# Around a Helix Phenylalanine: An Antibody on a DUF424 Domain Protein

Picture a phenylalanine on a helix, its ring touched by both chains of an antibody. That ring is the landmark of this site on a DUF424 domain-containing protein, the target. Nearby run strands with greasy side chains and several charged ones.

Target sequence: MAALVNGTTKTLSGSDPMPELLLNERDTAKGRLVSVCDADVLGEEFERGEVSLSIDPAFYDGPTADPQAVLDSLVRCDVANLVGNRAVGLAVEQGLVREESVLEFDGTRHAQLLRM

Starting antibody, variable domains only: VH: QVQLQESGPGLVKPSETLSLTCTVSGGFDTSIAYSWGWIRQPPGKGLEWIGSIYYRGRTLYNPSLKSRVTISVDTSKNQFSLKMNSMTAADTAVYYCARLLVLGPGMLARNPDSVKDYWGQGTLVTVSS VL: QSALTQPPSVSGAPGQRVAISCTGSSANIGLGGGVHWYQQLPRTAPKLLIYGNDKRPSGVPDRFSGSQSGTSASLVITGLQPEDEADYFCQSITIDSFAIVFGTGTKVTVL

Folding the sequences together gives this model.
């Protein structure tokens, strides 16, 4: 069962201990770009039909952040990319992302937020 | 297999609204990798994206055109449409409808055999008094 | 100004190699989903030639290849054929607005 830490757990969604959140913030010419992912999906690859989604550390890696820090960053951003059941769930619960815009992959969820 | 065809007027007067329809024979697919969009090309010039309908009906527009463009879909007729208000001579162009491959960060289309864009033949719209 | 910049024209003799550059910024090349390339033959609609920087849809000859480095991408045509005379456009999606952006276009002339 999913009590062990170090790499032993790709556990069932929703019922397991929640992974840490990683928050990456960047300034771009057009505004603030935020990436949020669950720590346990970093570097992984997920599939949906003929499409795959790779969680590239160059794009998603960042310091751990608690949920309030993540929400504060998402409220201020111009664009966000979210991967992971916790990261996406947090944004949907707070009304930052509509559930119908969530992309479901085999083993994770992905969503994008645009404030333009 | 899938074919797109633009329909609508070829001549529009200045300040009037352009209305174009794209008929998608074979119907819309539900792939997250594609969008259904409008692209225009002034004679002798390059391609300009106008806007697209994405998975589950999300619509995005070129920011420079957003204030005067509306894209809508009628799935029962296998059609999507463009309305562009306040036409000027600068809007004279060939207008294409298309199904475009759109991949976000980290996304990859895994099978080259299934990767295919579709474009209509294009329709010239002239804006002239 | 979000256009991707391409040279207006390049030329080569049959059998030669030509390369087309596509220059952008970190917002539209390098971190996103890759650069696509389209071929537009005279009086026809564009057609996807390369996707995701360097991948060919089935049916595209292997003399067409793509690459990306930094904030630039390149399309290379080797063994240039008369039927390759066309306009070529790069395309990306910006990561800071999700907008689809086309390059300025390059006319390839076969001498």
């Amino acid at each position: 069962m999913a009590a062990l830490v170090n790499g032993t757990t790709k556990t069932l969604s929703g019922s397991d201990p929640m992974p840490e959140l990683l928050l990456n913030e960047r300034d771009t010419a057009k505004g603030r770009l935020v990436s949020v992912c669950d720590a346990d999906v970093l570097g992984e690859e997920f599939e949906r039909g003929e499409v795959s989604l790779s969680i590239d550390p160059a794009f998603y890696d960042g310091p751990t952040a608690d949920p309030q820090a993540v929400l504060d960053s998402l409220v201020r951003c111009d664009v966000a990319n979210l991967v992971g059941n916790r990261a996406v769930g947090l944004a949907v619960e707070q009304g930052l992302v509509r559930e119908e815009s969530v992309l479901e992959f085999d083993g994770t969820r992905h969503a994008q937020l645009l404030r333009m | 297999q899938v074919q797109l065809q633009e329909s609508g007027p070829g001549l529009v007067k200045p300040s009037e609204t352009l209305s174009l329809t794209c008929t998608v024979s074979g119907g819309f697919d539900t792939s997250i990798a594609y969008s259904w969009g409008w692209i225009r090309q002034p004679p002798g010039k390059g391609l300009e994206w106008i806007g697209s309908i994405y998975y589950r009906g999300r619509t995005l527009y070129n920011p420079s055109l957003k204030s005067r463009v509306t894209i809508s879909v009628d799935t029962s007729k296998n059609q999507f449409s463009l309305k562009m208000n306040s036409m000027t001579a600068a809007d004279t162009a060939v207008y294409y409808c298309a199904r475009l491959l759109v991949l976000g960060p980290g996304m990859l289309a895994r099978n080259p055999d299934s990767v295919k864009d579709y474009w209509g033949q294009g329709t010239l719209v002239t804006v002239s008094s | 100004q979000s256009a991707l910049t391409q040279p207006p024209s390049v030329s080569g003799a049959p059998g030669q190699r030509v390369a087309i550059s596509c220059t952008g910024s970190s917002a539209n090349i390098g971190l996103g989903g890759g650069v696509h390339w389209y071929q537009q033959l005279p009086r026809t609609a564009p057609k996807l030639l390369i996707y995701g920087n360097d991948k060919r849809p089935s049916g595209v000859p292997d003399r067409f290849s793509g690459s990306q480095s930094g904030t630039s991408a390149s399309l290379v045509i080797t063994g240039l054929q008369p039927e390759d005379e066309a306009d070529y456009f790069c395309q990306s999606i910006t990561i800071d607005s999700f907008a689809i952006v086309f390059g300025t276009g390059t006319k390839v002339t076969v001498l």

Numbering ran sequentially along each chain as shown, not by an antibody scheme. The complexes and the binding effects described here were all computed by structure prediction; none was measured, and whether any design really binds is unknown.

The landmark was target Phe59. At the start, heavy-chain Pro105 and light-chain Leu31 both rested on it. Elsewhere, heavy-chain Arg110 paired with target Glu47, light-chain Asp96 reached Thr28 and Lys30, and heavy-chain Gly106 and Leu108 bonded through their backbones to strand residues Ser54 and Ser52. Each variant below was built on the incumbent, the best design up to that point.

## The light-chain third loop, by Leu33 and Lys30

Light-chain Ile95 sat against target Leu33, and the opening variant made the swap Ile95 to Leu. It was predicted to diminish binding, so the incumbent stayed. Leu95 still touched Leu33 and even added Phe59, while heavy-chain Arg58 gained a hydrogen bond to Gln112. The contacts, if anything, grew, so they don't explain the loss.

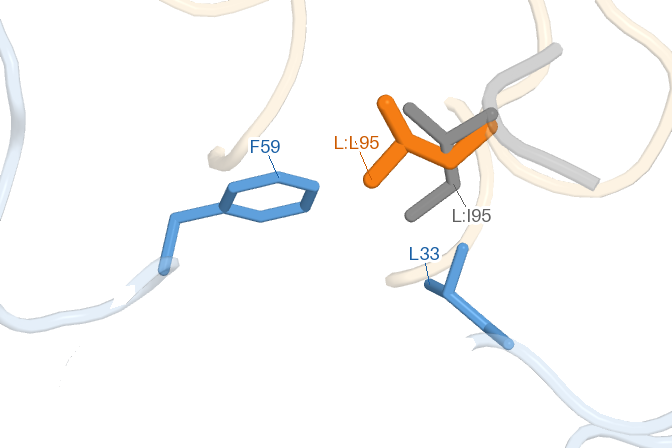
Light-chain Ile95 to Leu near target Leu33 and Phe59, with the old side chain gray, the new one orange and the target's residues blue. These views use one predicted model apiece and draw its polar contacts as dashes; the description keeps to bonds found in a majority of the models.

Next door, a variant carried the light-chain swap Asp96 to Thr. Binding was again predicted to diminish, and the incumbent held its place. Asp96 had hydrogen-bonded to Thr28 and lain against Thr28 and Lys30. Thr96 instead bonded to the backbone of Lys30 and touched Lys30, Gly31 and Val79, with light-chain Thr94 also meeting Lys30. A likely reason is charge: threonine offers no negative partner to the lysine.

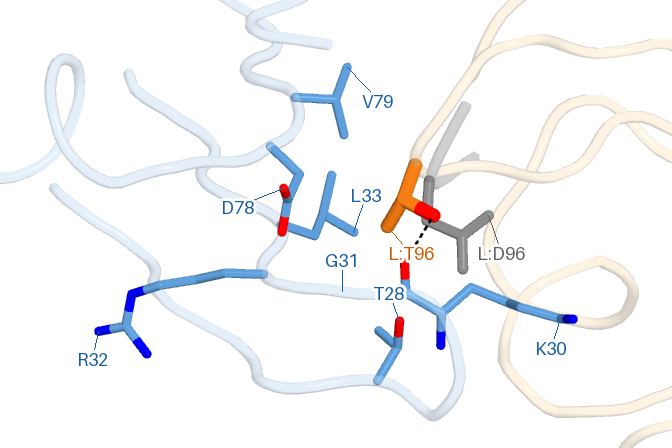
Light-chain Asp96 to Thr beside target Thr28, Lys30, Gly31 and Val79.

## The heavy-chain second and third loops

A four-swap variant followed: heavy-chain Arg56 to Ser, Gly106 to Phe and Leu108 to Lys, with light-chain Ser97 to Thr. Together they were predicted to diminish binding, and none was kept. Ser56 lost Arg56's contact with Glu100 and its hydrogen bond to that residue's backbone, and heavy-chain Tyr55 lost its hydrogen bond to Arg48. Phe106 kept the backbone bond to Ser54 and reached Asp56 and Phe59; Lys108 kept its backbone bond to Ser52. Thr97 gained contact with Lys30, and heavy-chain Met107 gained Leu53 and Phe105. The lost polar bonds may have mattered, but nothing here separates the four swaps.

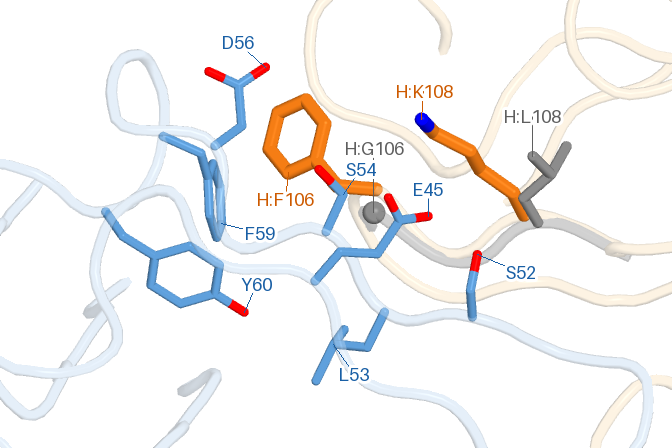
Heavy-chain Gly106 to Phe and Leu108 to Lys near target Ser52, Ser54, Asp56 and Phe59.

Position 56 then came up alone, as heavy-chain Arg56 to Glu. This variant was predicted to boost binding and became the new incumbent. That is a puzzle on paper. Arg56 had held Glu100, whereas Glu56 only brushed Glu100 and Ser101, and Tyr55 again lost its bond to Arg48. The contacts don't account for the gain.

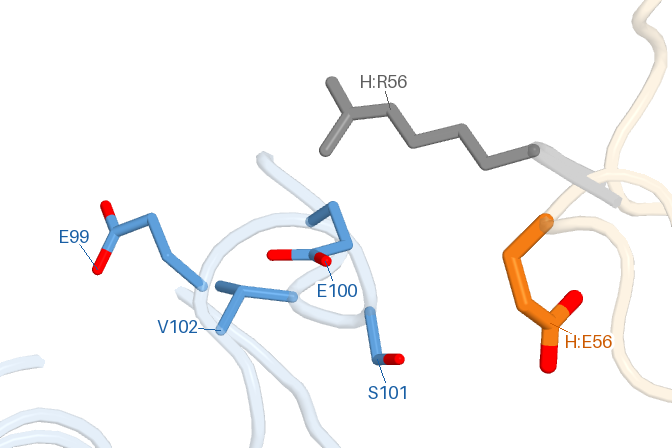
Heavy-chain Arg56 to Glu near target Glu100 and Ser101.

## Leu33 and Lys30 again

With Glu56 in place, light-chain Ile95 was trimmed to Val. Predicted binding stayed about level, so the swap was not carried forward. Val95 kept Leu33 and also touched Phe59. Valine and isoleucine both branch next to the backbone, as leucine does not, which may be why this position took one swap more easily than the other.

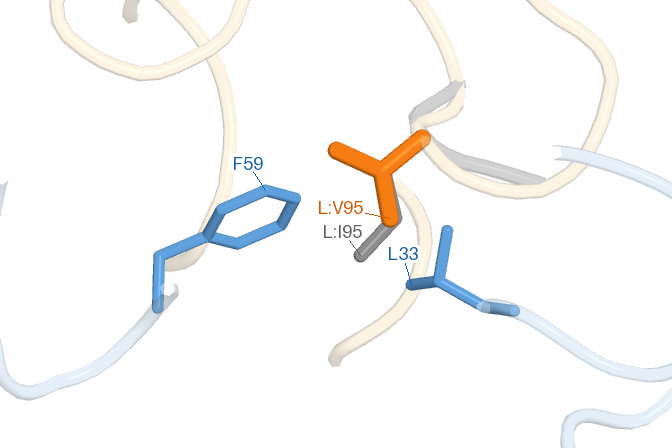
Light-chain Ile95 to Val near target Leu33 and Phe59.

The neighboring light-chain swap, Asp96 to Ala, made the next variant. Here binding was predicted to diminish sharply, and the incumbent stood. Ala96 still touched Lys30, but the hydrogen bond and contact with Thr28 were gone, and light-chain Phe98 lost Val79. As with threonine, the negative charge beside Lys30 had disappeared, a plausible cause.

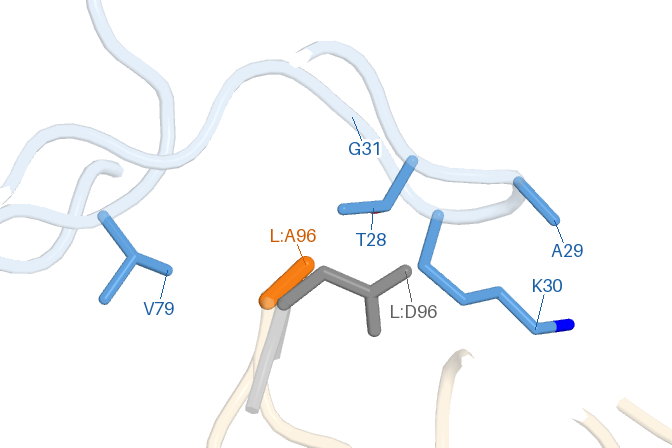
Light-chain Asp96 to Ala beside target Thr28, Lys30 and Val79.

## The heavy-chain third loop along the strand

Heavy-chain Leu108 to Lys now returned as a lone swap. It was predicted to boost binding, and Lys108 joined the incumbent. The only listed contact, the backbone bond to Ser52, was the same before and after. Attraction between the lysine's positive charge and acidic residues such as Glu45 is possible, but no direct contact showed it.

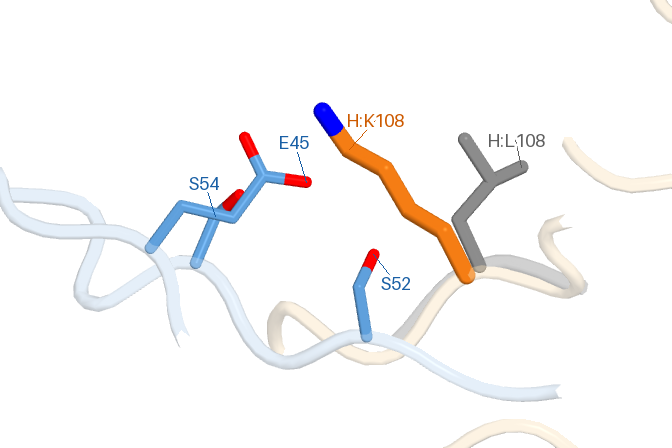
Heavy-chain Leu108 to Lys near target Glu45, Ser52 and Ser54.

Another variant combined heavy-chain Met107 to Phe with three light-chain swaps: Thr94 to Asp, Ile95 to Val and Asp96 to Ala. As a set they were predicted to boost binding, and all four entered the incumbent. Met107 had made only glancing contacts; Phe107 settled against Leu53, Leu103, Phe105 and His110. Asp94 formed a salt bridge with Lys30, while Ala96 kept Thr28 but gave up its hydrogen bond. Val95 held Leu33 without Phe59, light-chain Leu31 lost Ala58, and Phe98 lost Val79. Since Asp96 to Ala had looked costly alone, the new acid at 94 may have made up for it, though the set can't prove that.

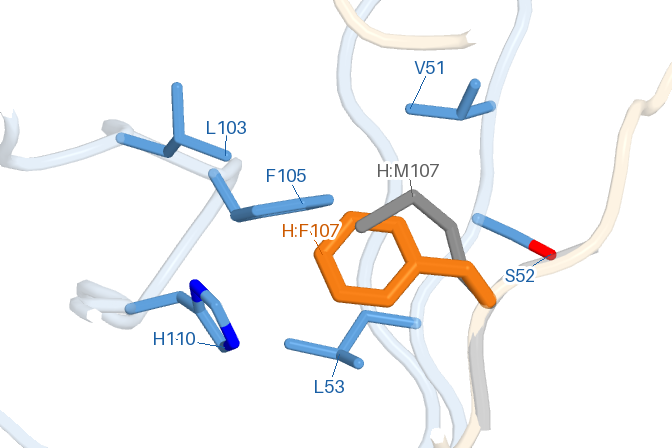
Heavy-chain Met107 to Phe among target Leu53, Leu103, Phe105 and His110.

## The Glu47 and Glu50 edge, and Lys30 opposite

Heavy-chain Arg110 had a salt bridge to Glu47, a side-chain hydrogen bond to the backbone of Gly49 and a backbone pairing with Glu50. The variant here swapped Arg110 to Leu. Its predicted binding was about equal, and Arg110 stayed. Leu110 lost the salt bridge and the Gly49 bond but still lay against Glu47, Glu50, Val51 and Ser52, with the backbone pairing intact. Heavy-chain Asn111 picked up a hydrogen bond to Glu50, which may have offset part of the loss.

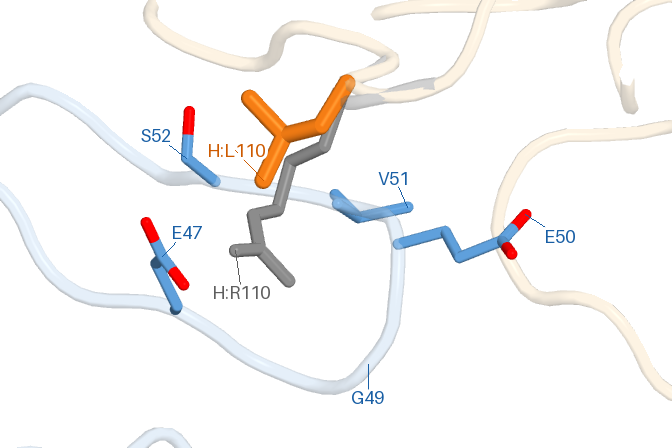
Heavy-chain Arg110 to Leu near target Glu47, Gly49, Glu50, Val51 and Ser52.

On the light chain, a variant swapped Asp94 to Pro. Binding was predicted to diminish, and Asp94 was retained. The salt bridge to Lys30 vanished, leaving Pro94 with only a light brush against it. Light-chain Ala27 and Ala96 moved onto Lys30, and Ala96 onto Gly31, but Ala96 left Thr28 and Leu31 left Phe59. Losing the opposite charge is the simplest explanation.

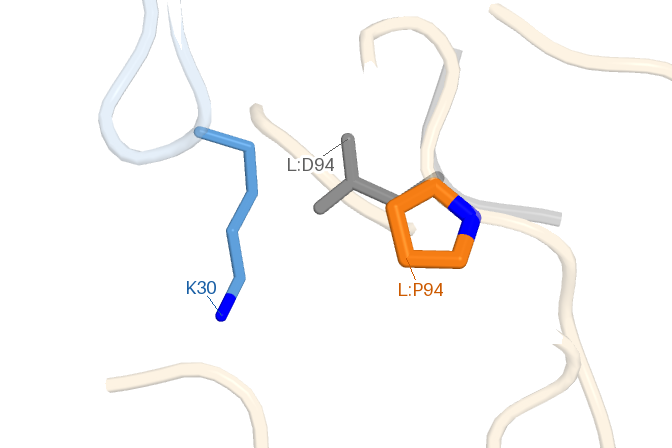
Light-chain Asp94 to Pro beside target Lys30.

Heavy-chain position 110 was then revisited with Arg110 to Tyr. This one was predicted to diminish binding, and the arginine remained. Tyr110 kept the bond to the Gly49 backbone, the backbone pairing with Glu50, and contact with Glu50, Val51 and Ser52; heavy-chain Arg58 added a hydrogen bond to Gln112. What Tyr110 lost was Glu47 altogether. Leucine had also given up the salt bridge but still touched Glu47, so that remaining contact may be the difference.

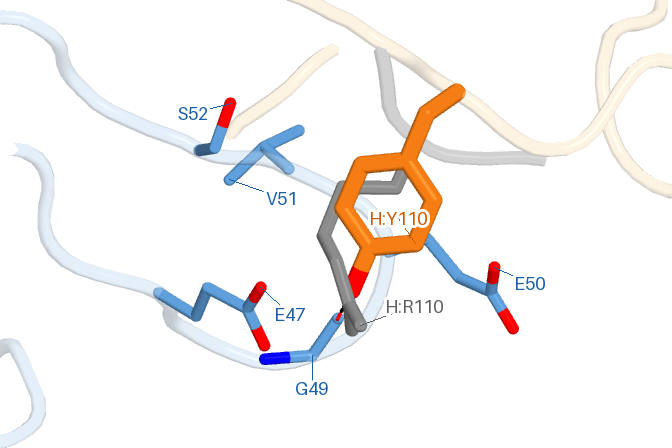
Heavy-chain Arg110 to Tyr near target Glu47, Gly49, Glu50, Val51 and Ser52.

## Around Phe59

Back at the landmark, a variant swapped heavy-chain Pro105 to Ala. A large drop in binding was predicted, and the incumbent was unchanged. Ala105 still touched Phe59, so the contact list alone doesn't explain so big an effect. Alanine is smaller, and probably covered less of the ring.

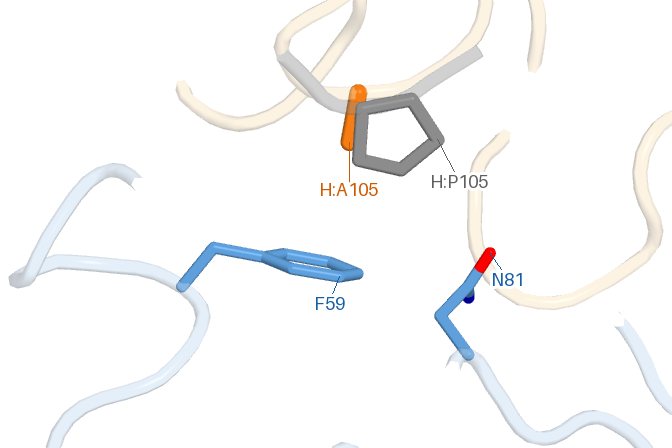
Heavy-chain Pro105 to Ala near target Phe59 and Asn81.

A broader variant made heavy-chain Tyr55 to Gly, Pro105 to Gly and Phe107 to Tyr, plus light-chain Leu31 to Phe. The combination was predicted to diminish binding greatly, and none of it was adopted. Gly55 let go of Leu103, and Gly105 merely grazed Leu53. Tyr107 gained a hydrogen bond to His110 and contact with Val51, but lost Leu103. Phe31 moved from Phe59 to Ala58. Heavy-chain Ser31 gained a bond to Glu50, while Lys66 lost one to the backbone of Met116 and Arg110 lost contact with Ser52. With residues 105 and 31 both off Phe59, the uncovered ring is a reasonable suspect, but the swaps can't be ranked.

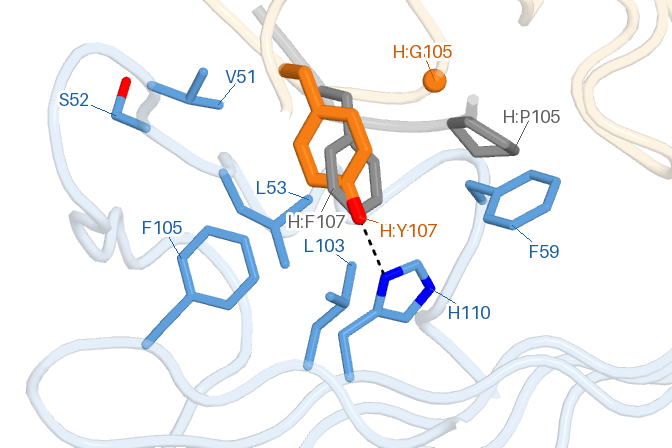
Heavy-chain Phe107 to Tyr and Pro105 to Gly near target Leu53, Phe59, Leu103 and His110.

The light-chain side of the ring was examined by itself with Leu31 to Gln. Predicted binding barely moved, and Leu31 stayed. Gln31 kept its place on Phe59 and added a hydrogen bond to Arg26. That polar gain may have balanced the loss of a greasier side chain.

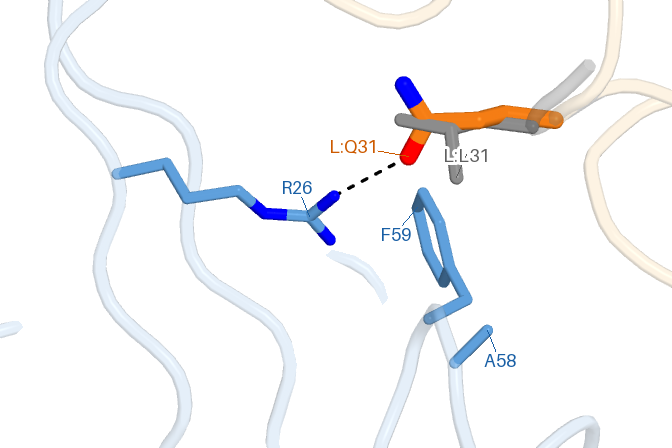
Light-chain Leu31 to Gln near target Arg26, Ala58 and Phe59.

## Leu103 and its greasy neighbors

Heavy-chain Tyr55 lay on Leu103, and a variant swapped Tyr55 to Trp. It was predicted to bind about as well as the incumbent, which was kept. Trp55 held Leu103 and added Ser101. Both side chains are large and aromatic, so a similar result is unsurprising.

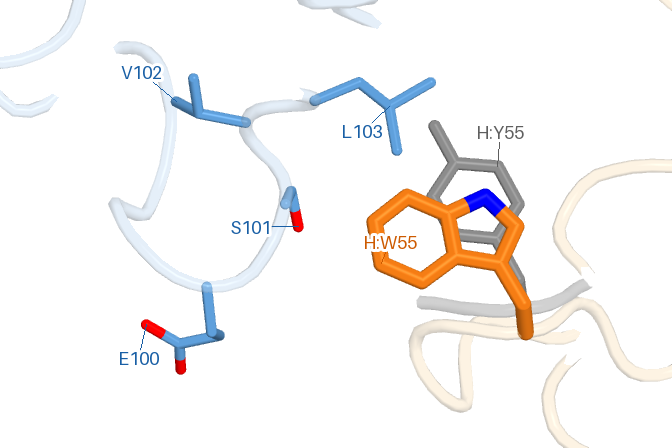
Heavy-chain Tyr55 to Trp near target Ser101 and Leu103.

Another variant joined heavy-chain Glu56 to Ser, Phe107 to Leu and Ala109 to His with light-chain Leu31 to Tyr. The group was predicted to diminish binding, and the incumbent survived. Ser56, like Glu56, only skimmed Arg98 and Ser101. Leu107 kept Leu53 and Phe105 but lost Leu103 and His110. His109 gained contact with Glu50, and Tyr31 stayed on Phe59. Leucine's smaller side chain may have filled the greasy patch less well, though the blame can't be assigned to one swap.

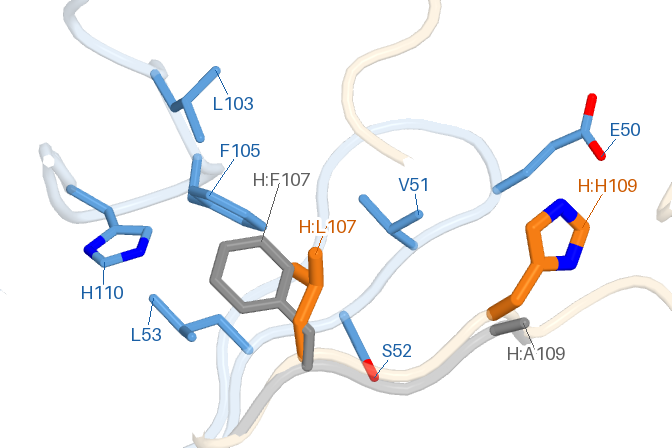
Heavy-chain Phe107 to Leu and Ala109 to His near target Glu50, Leu53, Leu103 and His110.

## The complete complex

The overall best was therefore the incumbent set by the Phe107 and Asp94 combination. It differed from the start by heavy-chain Arg56 to Glu, Met107 to Phe and Leu108 to Lys, and light-chain Thr94 to Asp, Ile95 to Val and Asp96 to Ala. Its predicted binding was far stronger than the starting design's.

Final antibody: VH: QVQLQESGPGLVKPSETLSLTCTVSGGFDTSIAYSWGWIRQPPGKGLEWIGSIYYEGRTLYNPSLKSRVTISVDTSKNQFSLKMNSMTAADTAVYYCARLLVLGPGFKARNPDSVKDYWGQGTLVTVSS VL: QSALTQPPSVSGAPGQRVAISCTGSSANIGLGGGVHWYQQLPRTAPKLLIYGNDKRPSGVPDRFSGSQSGTSASLVITGLQPEDEADYFCQSIDVASFAIVFGTGTKVTVL

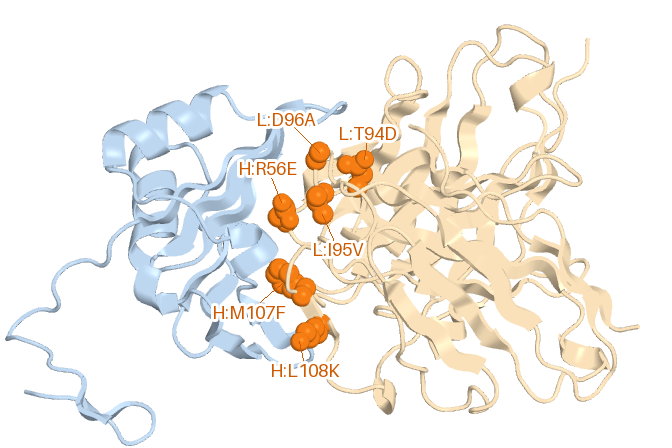
The whole final complex, target pale blue and binder pale orange, with the side chains that differ from the start as orange spheres.

## What this target wants from a binder

The predictions favor covering Phe59 from both chains. Heavy-chain Pro105 looked hard to replace: alanine alone was costly, and glycine appeared only in a losing group. Light-chain position 31 accepted leucine or glutamine; phenylalanine and tyrosine were seen only in losing groups, so they remain unsettled.

Lys30 favors an acidic partner on the light chain. Aspartate at 96 served at first, and aspartate at 94 later; removing either without a replacement was predicted to hurt. At 95, isoleucine or valine suited Leu33 better than leucine.

For Leu53, Leu103, Phe105 and His110, a large aromatic at heavy-chain 107 is favored, with the caution that phenylalanine arrived in a group and its alternatives, tyrosine and leucine, were tested only in groups. At 55, tyrosine and tryptophan looked interchangeable.

Along the strand, the final model kept the backbone bonds to Ser52, Ser54 and Glu50. Lysine at 108 and glutamate at 56 were each favored alone, for reasons the contacts leave open. At 110, arginine or leucine is preferable to tyrosine, and contact with Glu47 seems worth keeping.

The things to avoid, then, are shrinking the side chain over Phe59 and leaving Lys30 without a negative partner.